Scientist: The target is an archaeal lipoate--protein ligase, possibly one domain of it: MLGKSVYKVPDGKLLKISLEFQGEKIISVKITGDFFLYPEEGIEAIEKSLSGKKLDRKLIAGEVSRAVQKNSIELFGISAEGIAEGVLLAGGAAK

The starting minibinder is: SSEEERLERRLLRFLEEQLEFLRERFGPLGYRIIEIEVERDDDDPDDLIFRIRIRIDIPGKPRSLLGFFSFDRDDD

The structures and binding effects here, however plausible, are predicted rather than measured.

The first candidate carries F14W, S64E, L66D and F68H. Helical Phe14 grazes target Asp34. On the binder's third strand, Ser64, Leu66 and Phe68 pair backbones with target Glu40, Leu37 and Phe35. Which way does predicted affinity move?

Colleague: Sharply downward, with no credible pose. Polar replacements for Leu66 and Phe68, which both lean on target Leu37, may spoil a greasy patch.

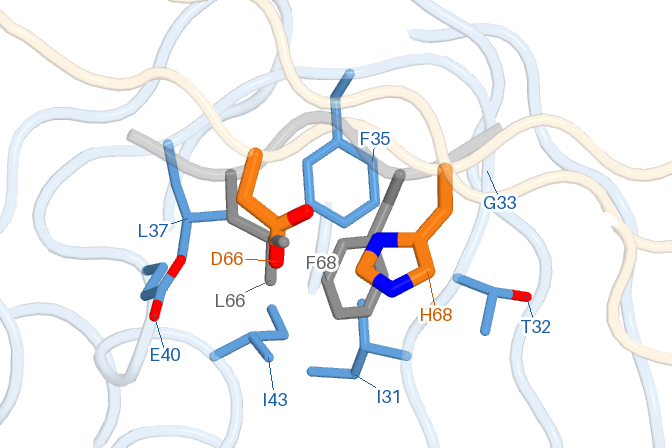
F68H and L66D near target Phe35, Leu37 and Ile43, with old side chains gray, new ones orange and target residues blue. These views use one predicted model apiece and draw its polar contacts as dashes; the text follows the consensus of the predictions, so the two can differ.

Scientist: Take F26Y, K61F, R63M and F68Y. Helical Phe26 touches target Phe76, loop Lys61 and strand Arg63 touch target Tyr38, and Phe68 reaches target Ile43. Tighter or looser in the predictions?

Colleague: Much looser, without a reliable pose. Tyr68 might bring a hydroxyl into nonpolar surroundings, but no mutation is isolated.

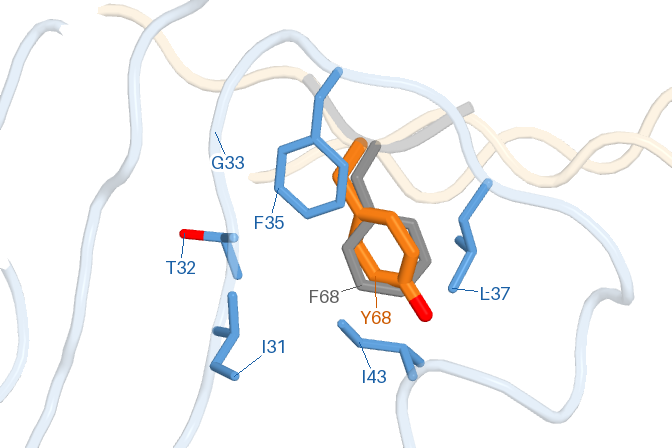
F68Y near target Phe35, Leu37 and Ile43.

Scientist: Would L65N, F68H and S70D be a predicted gain or loss? Leu65 contacts target Phe36, Leu37, Tyr38 and Phe76, Phe68 covers target Phe35, and Ser70 meets target Lys16.

Colleague: A loss. Asn65 keeps only target Tyr38, His68 skims target Gly33 and Phe35, and Asp70 shifts to target Thr32. The strand probably needs its hydrophobic packing.

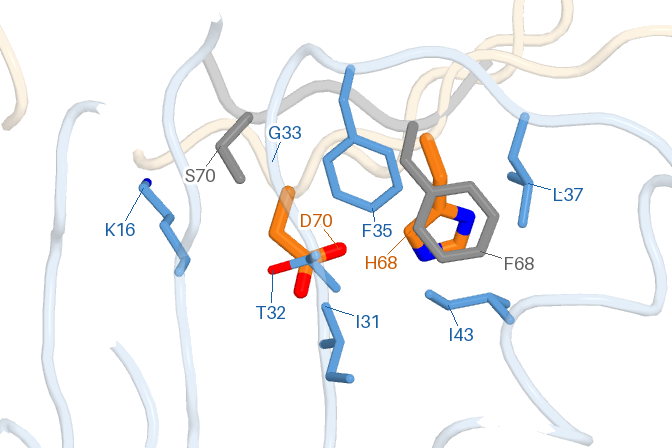
F68H and S70D near target Lys16, Thr32 and Phe35.

Scientist: Where do K61F and F69R send expected affinity? Lys61 rests on target Tyr38, and strand Phe69 on target Asp34 and Phe36.

Colleague: Far downward, with no trustworthy pose. Arginine may suit the target's Phe36 poorly, though K61F now appears in both this and an earlier collapse.

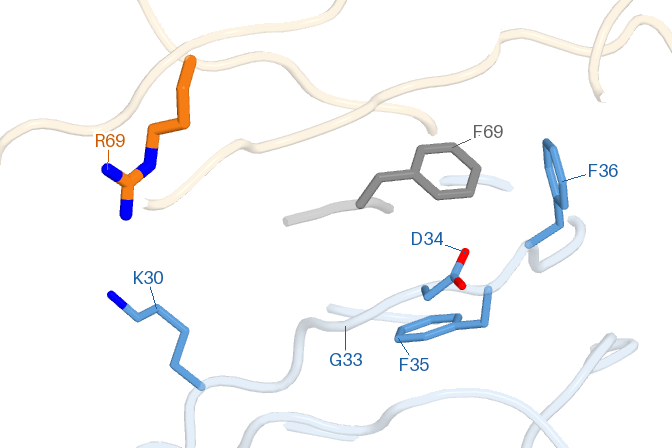
F69R, laid onto the earlier pose, near target Asp34 and Phe36.

Scientist: Consider Q18Y, F21I, F26Y and S64V. On the helix, Gln18 brushes target Phe36, Phe21 touches target Phe36 and Phe76, and Phe26 touches Phe76. Ser64 pairs with target Glu40. Is modelled binding tighter or looser?

Colleague: Tighter, making this the best design so far. Tyr18 spreads over target Lys13, Phe36, Phe76 and Gly77, and Tyr26 hydrogen-bonds to target Glu74. These plausibly outweigh the reduced contacts of Ile21 and Val64.

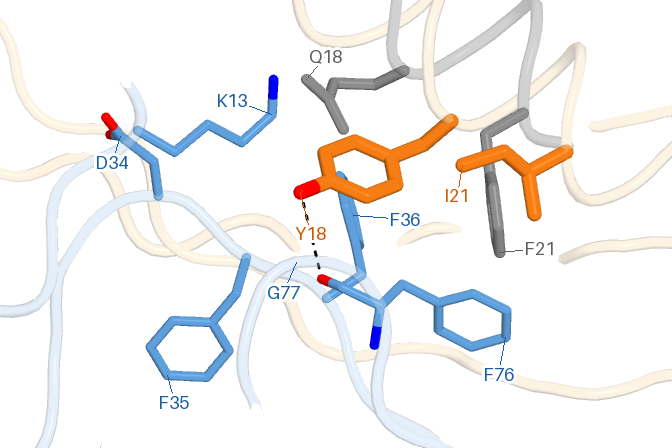
Q18Y and F21I near target Lys13, Phe36 and Phe76, with the old binder laid onto the new pose.

Scientist: Building on that, are R25K, E39D and G67N a predicted gain or loss? Helical Arg25 and strand Glu39 form salt bridges with target Glu74 and Lys30, respectively. Gly67 grazes target Phe35 and Phe36.

Colleague: A large loss, leaving no dependable pose. The charges are conserved, so I suspect Asn67 crowds the paired strands.

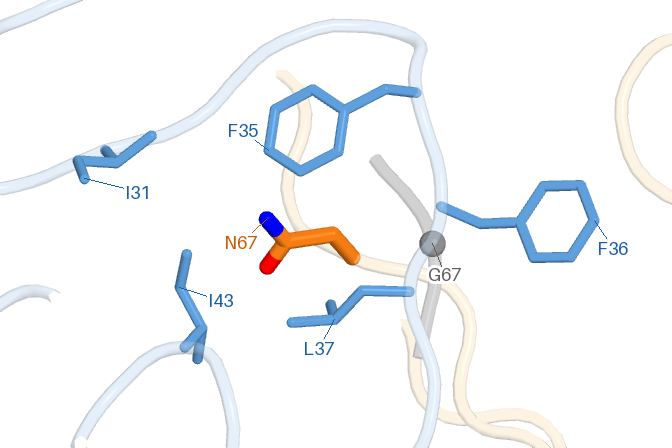
G67N near target Phe35, Phe36 and Leu37.

Scientist: Predict the shift in affinity for L22F with E39R. Helical Leu22 touches target Phe76, and Glu39 bridges to target Lys30.

Colleague: Strongly upward in the predictions, so both mutations join the best design so far. Phe22 reaches target Phe36 as well as Phe76, while Arg39 makes no lasting contact. Fuller aromatic packing is the likelier cause.

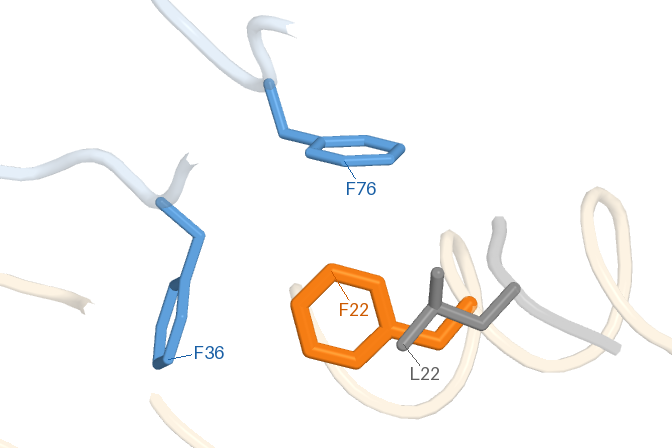
L22F near target Phe36 and Phe76.

Scientist: Against that design, is E17Q, R53G, L65F and L66T modelled as tighter or looser? Helical Glu17 and strand Arg53 bridge to target Lys13 and Glu40, respectively. Leu65 touches target Phe76, and Leu66 touches target Leu37, Glu40 and Ile43.

Colleague: Looser. Phe65 adds target Phe36 and Tyr38, but both bridges go and Thr66 misses target Ile43. New bridges elsewhere apparently don't compensate.

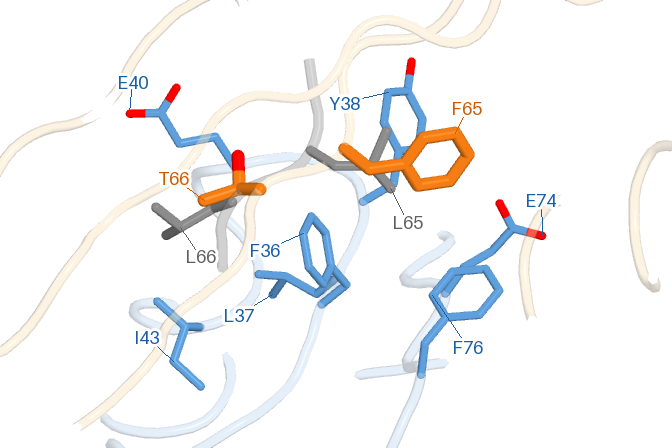
L66T and L65F near target Phe36, Leu37 and Ile43.

Scientist: Would Y18L, R63L and L66V be an expected gain or loss? Tyr18 now hydrogen-bonds to the backbone of target Asp34 and Phe76, Arg63 bridges to target Glu74, and Leu66 reaches target Ile43.

Colleague: A heavy loss. All those interactions vanish, and Leu18 touches only target Phe36 and Phe76. Hydrophobicity alone seems insufficient there.

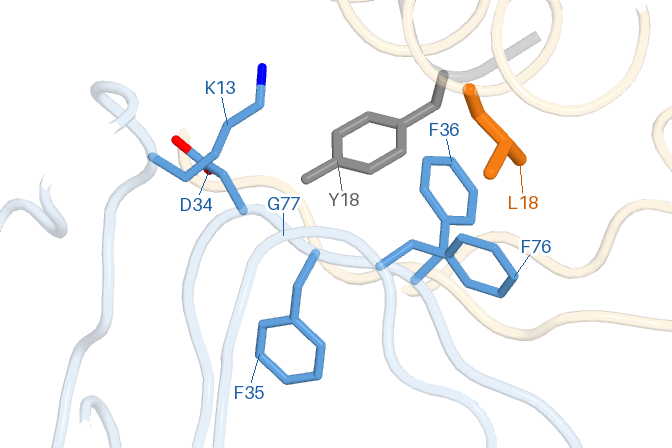
Y18L near target Asp34, Phe36 and Phe76.

Scientist: How does computed affinity move with R25Y and R63H? Both arginines bridge to target Glu74.

Colleague: In neither direction, so they aren't kept. Tyr25 hydrogen-bonds to target Glu74, and His63 to target Tyr38. Neutral hydrogen bonds can apparently replace these bridges.

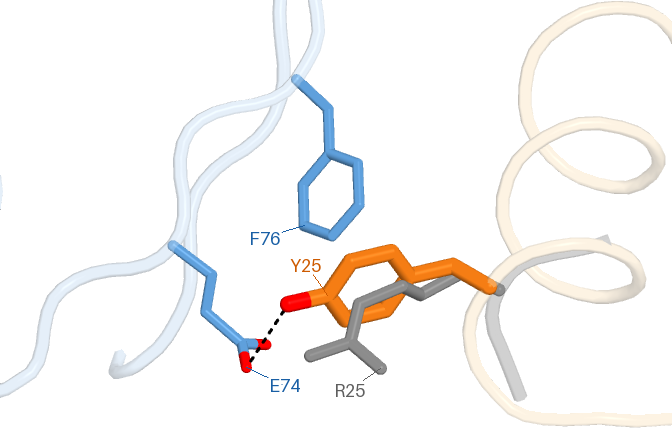
R25Y near target Glu74 and Phe76.

Scientist: Take Y18W, F22Y and R25I. Tyr18 and Phe22 cover target Phe36 and Phe76, and Arg25 meets target Glu74 and Phe76. Tighter or looser, as predicted?

Colleague: Far looser. Trp18 lacks the backbone hydrogen bonds, Tyr22 loses target Phe36, and Ile25 disengages. The site seems to need a particular fit, beyond just any aromatic ring.

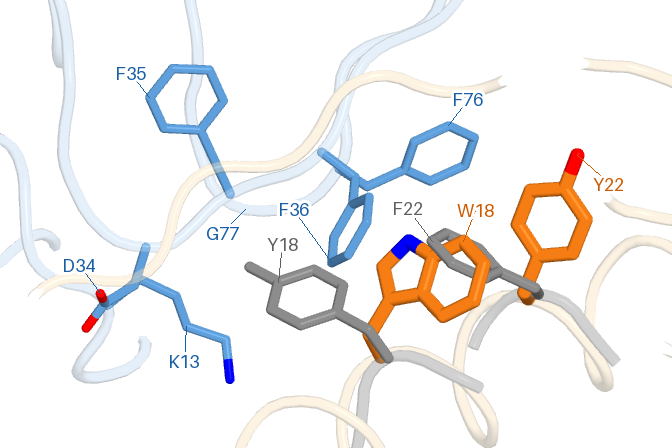
Y18W and F22Y near target Asp34, Phe36 and Phe76.

Scientist: Are S1D, Y18I and F22L a modelled gain or loss? Terminal Ser1 has no stable contact, while Tyr18 and Phe22 share target Phe36 and Phe76.

Colleague: A loss. Asp1 stays free, Ile18 cannot make tyrosine's hydrogen bonds, and Leu22 touches only target Phe76. This again points to the Tyr18 and Phe22 pairing.

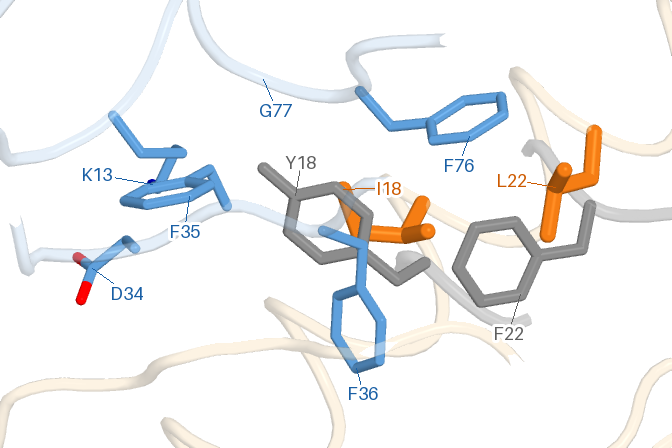
Y18I and F22L near target Lys13, Phe36 and Phe76.

Scientist: Which way do F68I and F69Y shift expected affinity? Phe68 lies on target Thr32 and Phe35, and Phe69 pairs backbones with target Gly33.

Colleague: Neither way, and they aren't kept. Ile68 preserves the contacts and adds target Ile43, while Tyr69 only skims target Gly33 and Asp34. Position 68 probably needs a nonpolar group, ring or not.

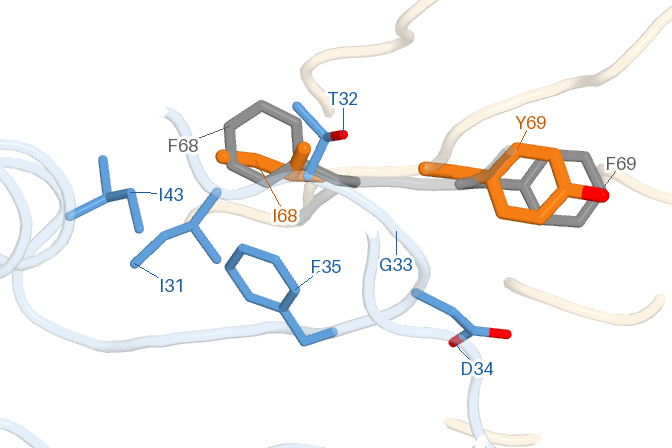
F68I and F69Y near target Gly33, Phe35 and Ile43.

Scientist: Is Y26E, D47T and I52V predicted to bind tighter or looser? Tyr26 meets target Glu74 and Phe76. On the second strand, Asp47 bridges to target Lys16 and Ile52 touches target Phe36.

Colleague: Much looser. Glu26 and Val52 lose contact, and Thr47 barely reaches target Lys16. Target Glu74 may also repel the new glutamate.

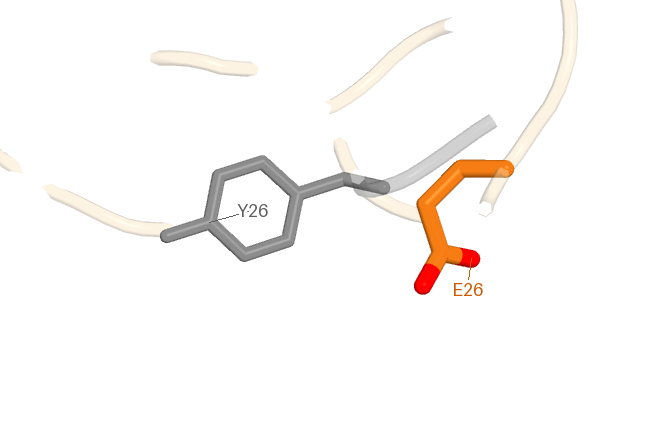
Y26E, with the old binder laid onto the new pose and no target residue near enough to draw.

Scientist: Would L65Y and S70R be a computed gain or loss? Leu65 touches target Phe76, and Ser70 hydrogen-bonds to target Gly33 and Asp34.

Colleague: A loss, although Tyr65 hydrogen-bonds to target Glu74. Arg70 gives up its bonds to target Gly33 and sits beside target Lys16, whose bridge with binder Asp47 disappears. Like charges probably clash.

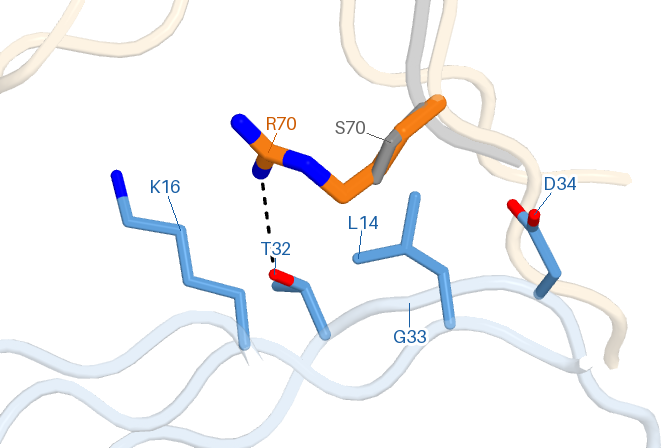
S70R near target Lys16, Thr32 and Gly33.

Scientist: Predict the shift for E37R, I54L and F69M, all on strands. Glu37 has no lasting contact, Ile54 touches target Phe36, and Phe69 pairs with target Gly33.

Colleague: Affinity likely rises, giving a new best design so far. The mutated positions keep the same contacts, so these don't explain it. Elsewhere, binder Arg10 gains a bridge to target Asp34 and Leu65 reaches target Phe36, which may help.

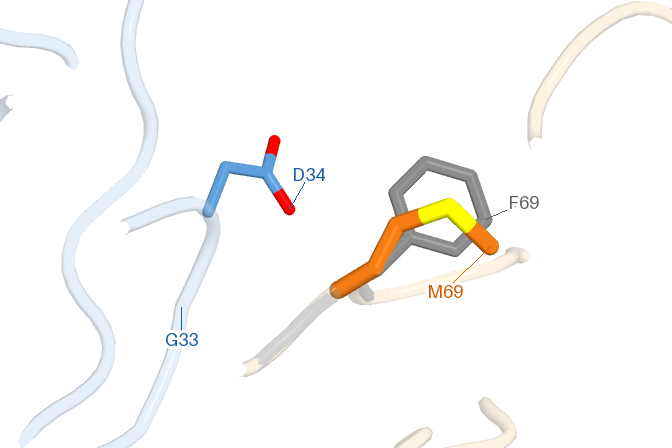
F69M near target Gly33 and Asp34.

Scientist: Relative to that, is F22Q, R25V, D43F and R53K modelled as tighter or looser? Phe22 and Arg25 rest on target Phe76, loop Asp43 hydrogen-bonds to target Lys4 and Ser18, and Arg53 bridges to target Glu40.

Colleague: Far looser. Phe43 packs broadly from target Lys4 to Ser18 and Lys53 keeps the bridge, but Gln22 and Val25 largely let go, and binder Tyr18 loses contacts. The weakened helix interface probably dominates.

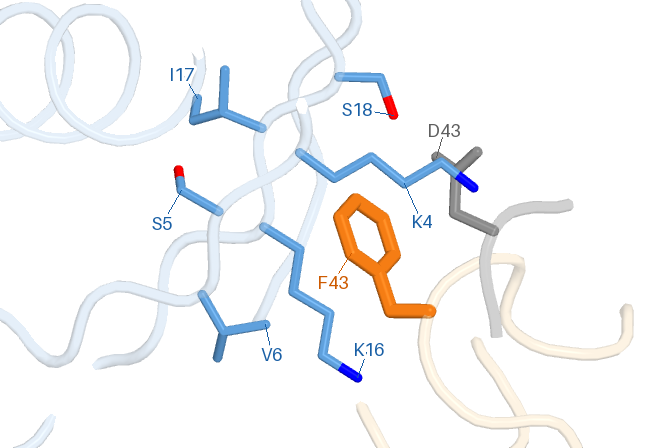
D43F near target Lys4, Val6, Lys16 and Ser18.

Scientist: Are F14Y, I52E and G67I a predicted gain or loss? Phe14 lies on target Asp34 and Phe36, while Ile52 and Gly67 both graze target Phe36.

Colleague: A large loss, with no convincing pose. Glu52 could bury a charge, and Ile67 may crowd the strands as suspected for asparagine.

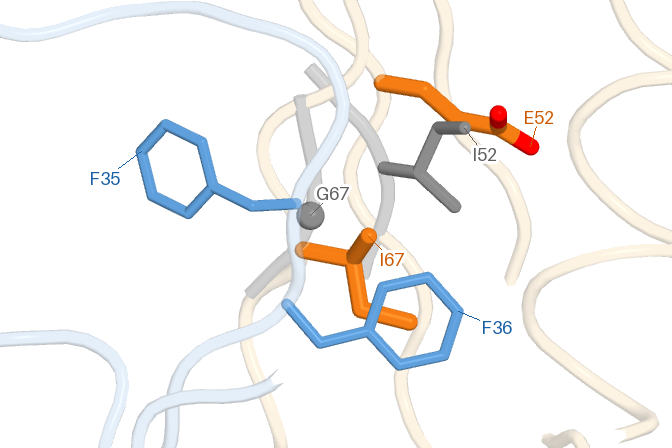
G67I and I52E near target Phe35 and Phe36.

Scientist: Which design is best overall, and what does this target want?

Colleague: The best carries Q18Y, F21I, L22F, F26Y, E37R, E39R, I54L, S64V and F69M, and is predicted to bind far better than the start: SSEEERLERRLLRFLEEYLEIFRERYGPLGYRIIEIRVRRDDDDPDDLIFRIRLRIDIPGKPRVLLGFMSFDRDDD

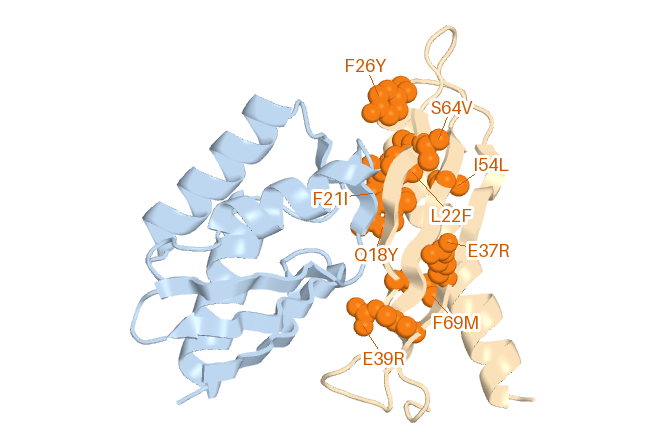
The final complex, with the target pale blue, the binder pale orange and side chains that differ from the start as orange spheres.

Colleague: The predictions favor a helix covering target Phe36 and Phe76. On the binder, that means Tyr18 for packing and hydrogen bonds to the target backbone, Phe22 spanning both rings, and Tyr26 reaching target Glu74. They also favor a strand paired with target Gly33, Phe35 and Leu37, with leucines at 65 and 66, glycine at 67, phenylalanine or isoleucine at 68, and serine at 70. Around the rim, they favor complementary charges, such as binder Glu17, Asp47 and Arg53 facing target Lys13, Lys16 and Glu40.

They argue against replacing Tyr18 or Phe22, putting polar side chains on the strand's hydrophobic positions, adding bulk at 67, or placing like charges beside target Lys16 or Glu74. Since the mutations come in groups, each single-position preference remains an inference.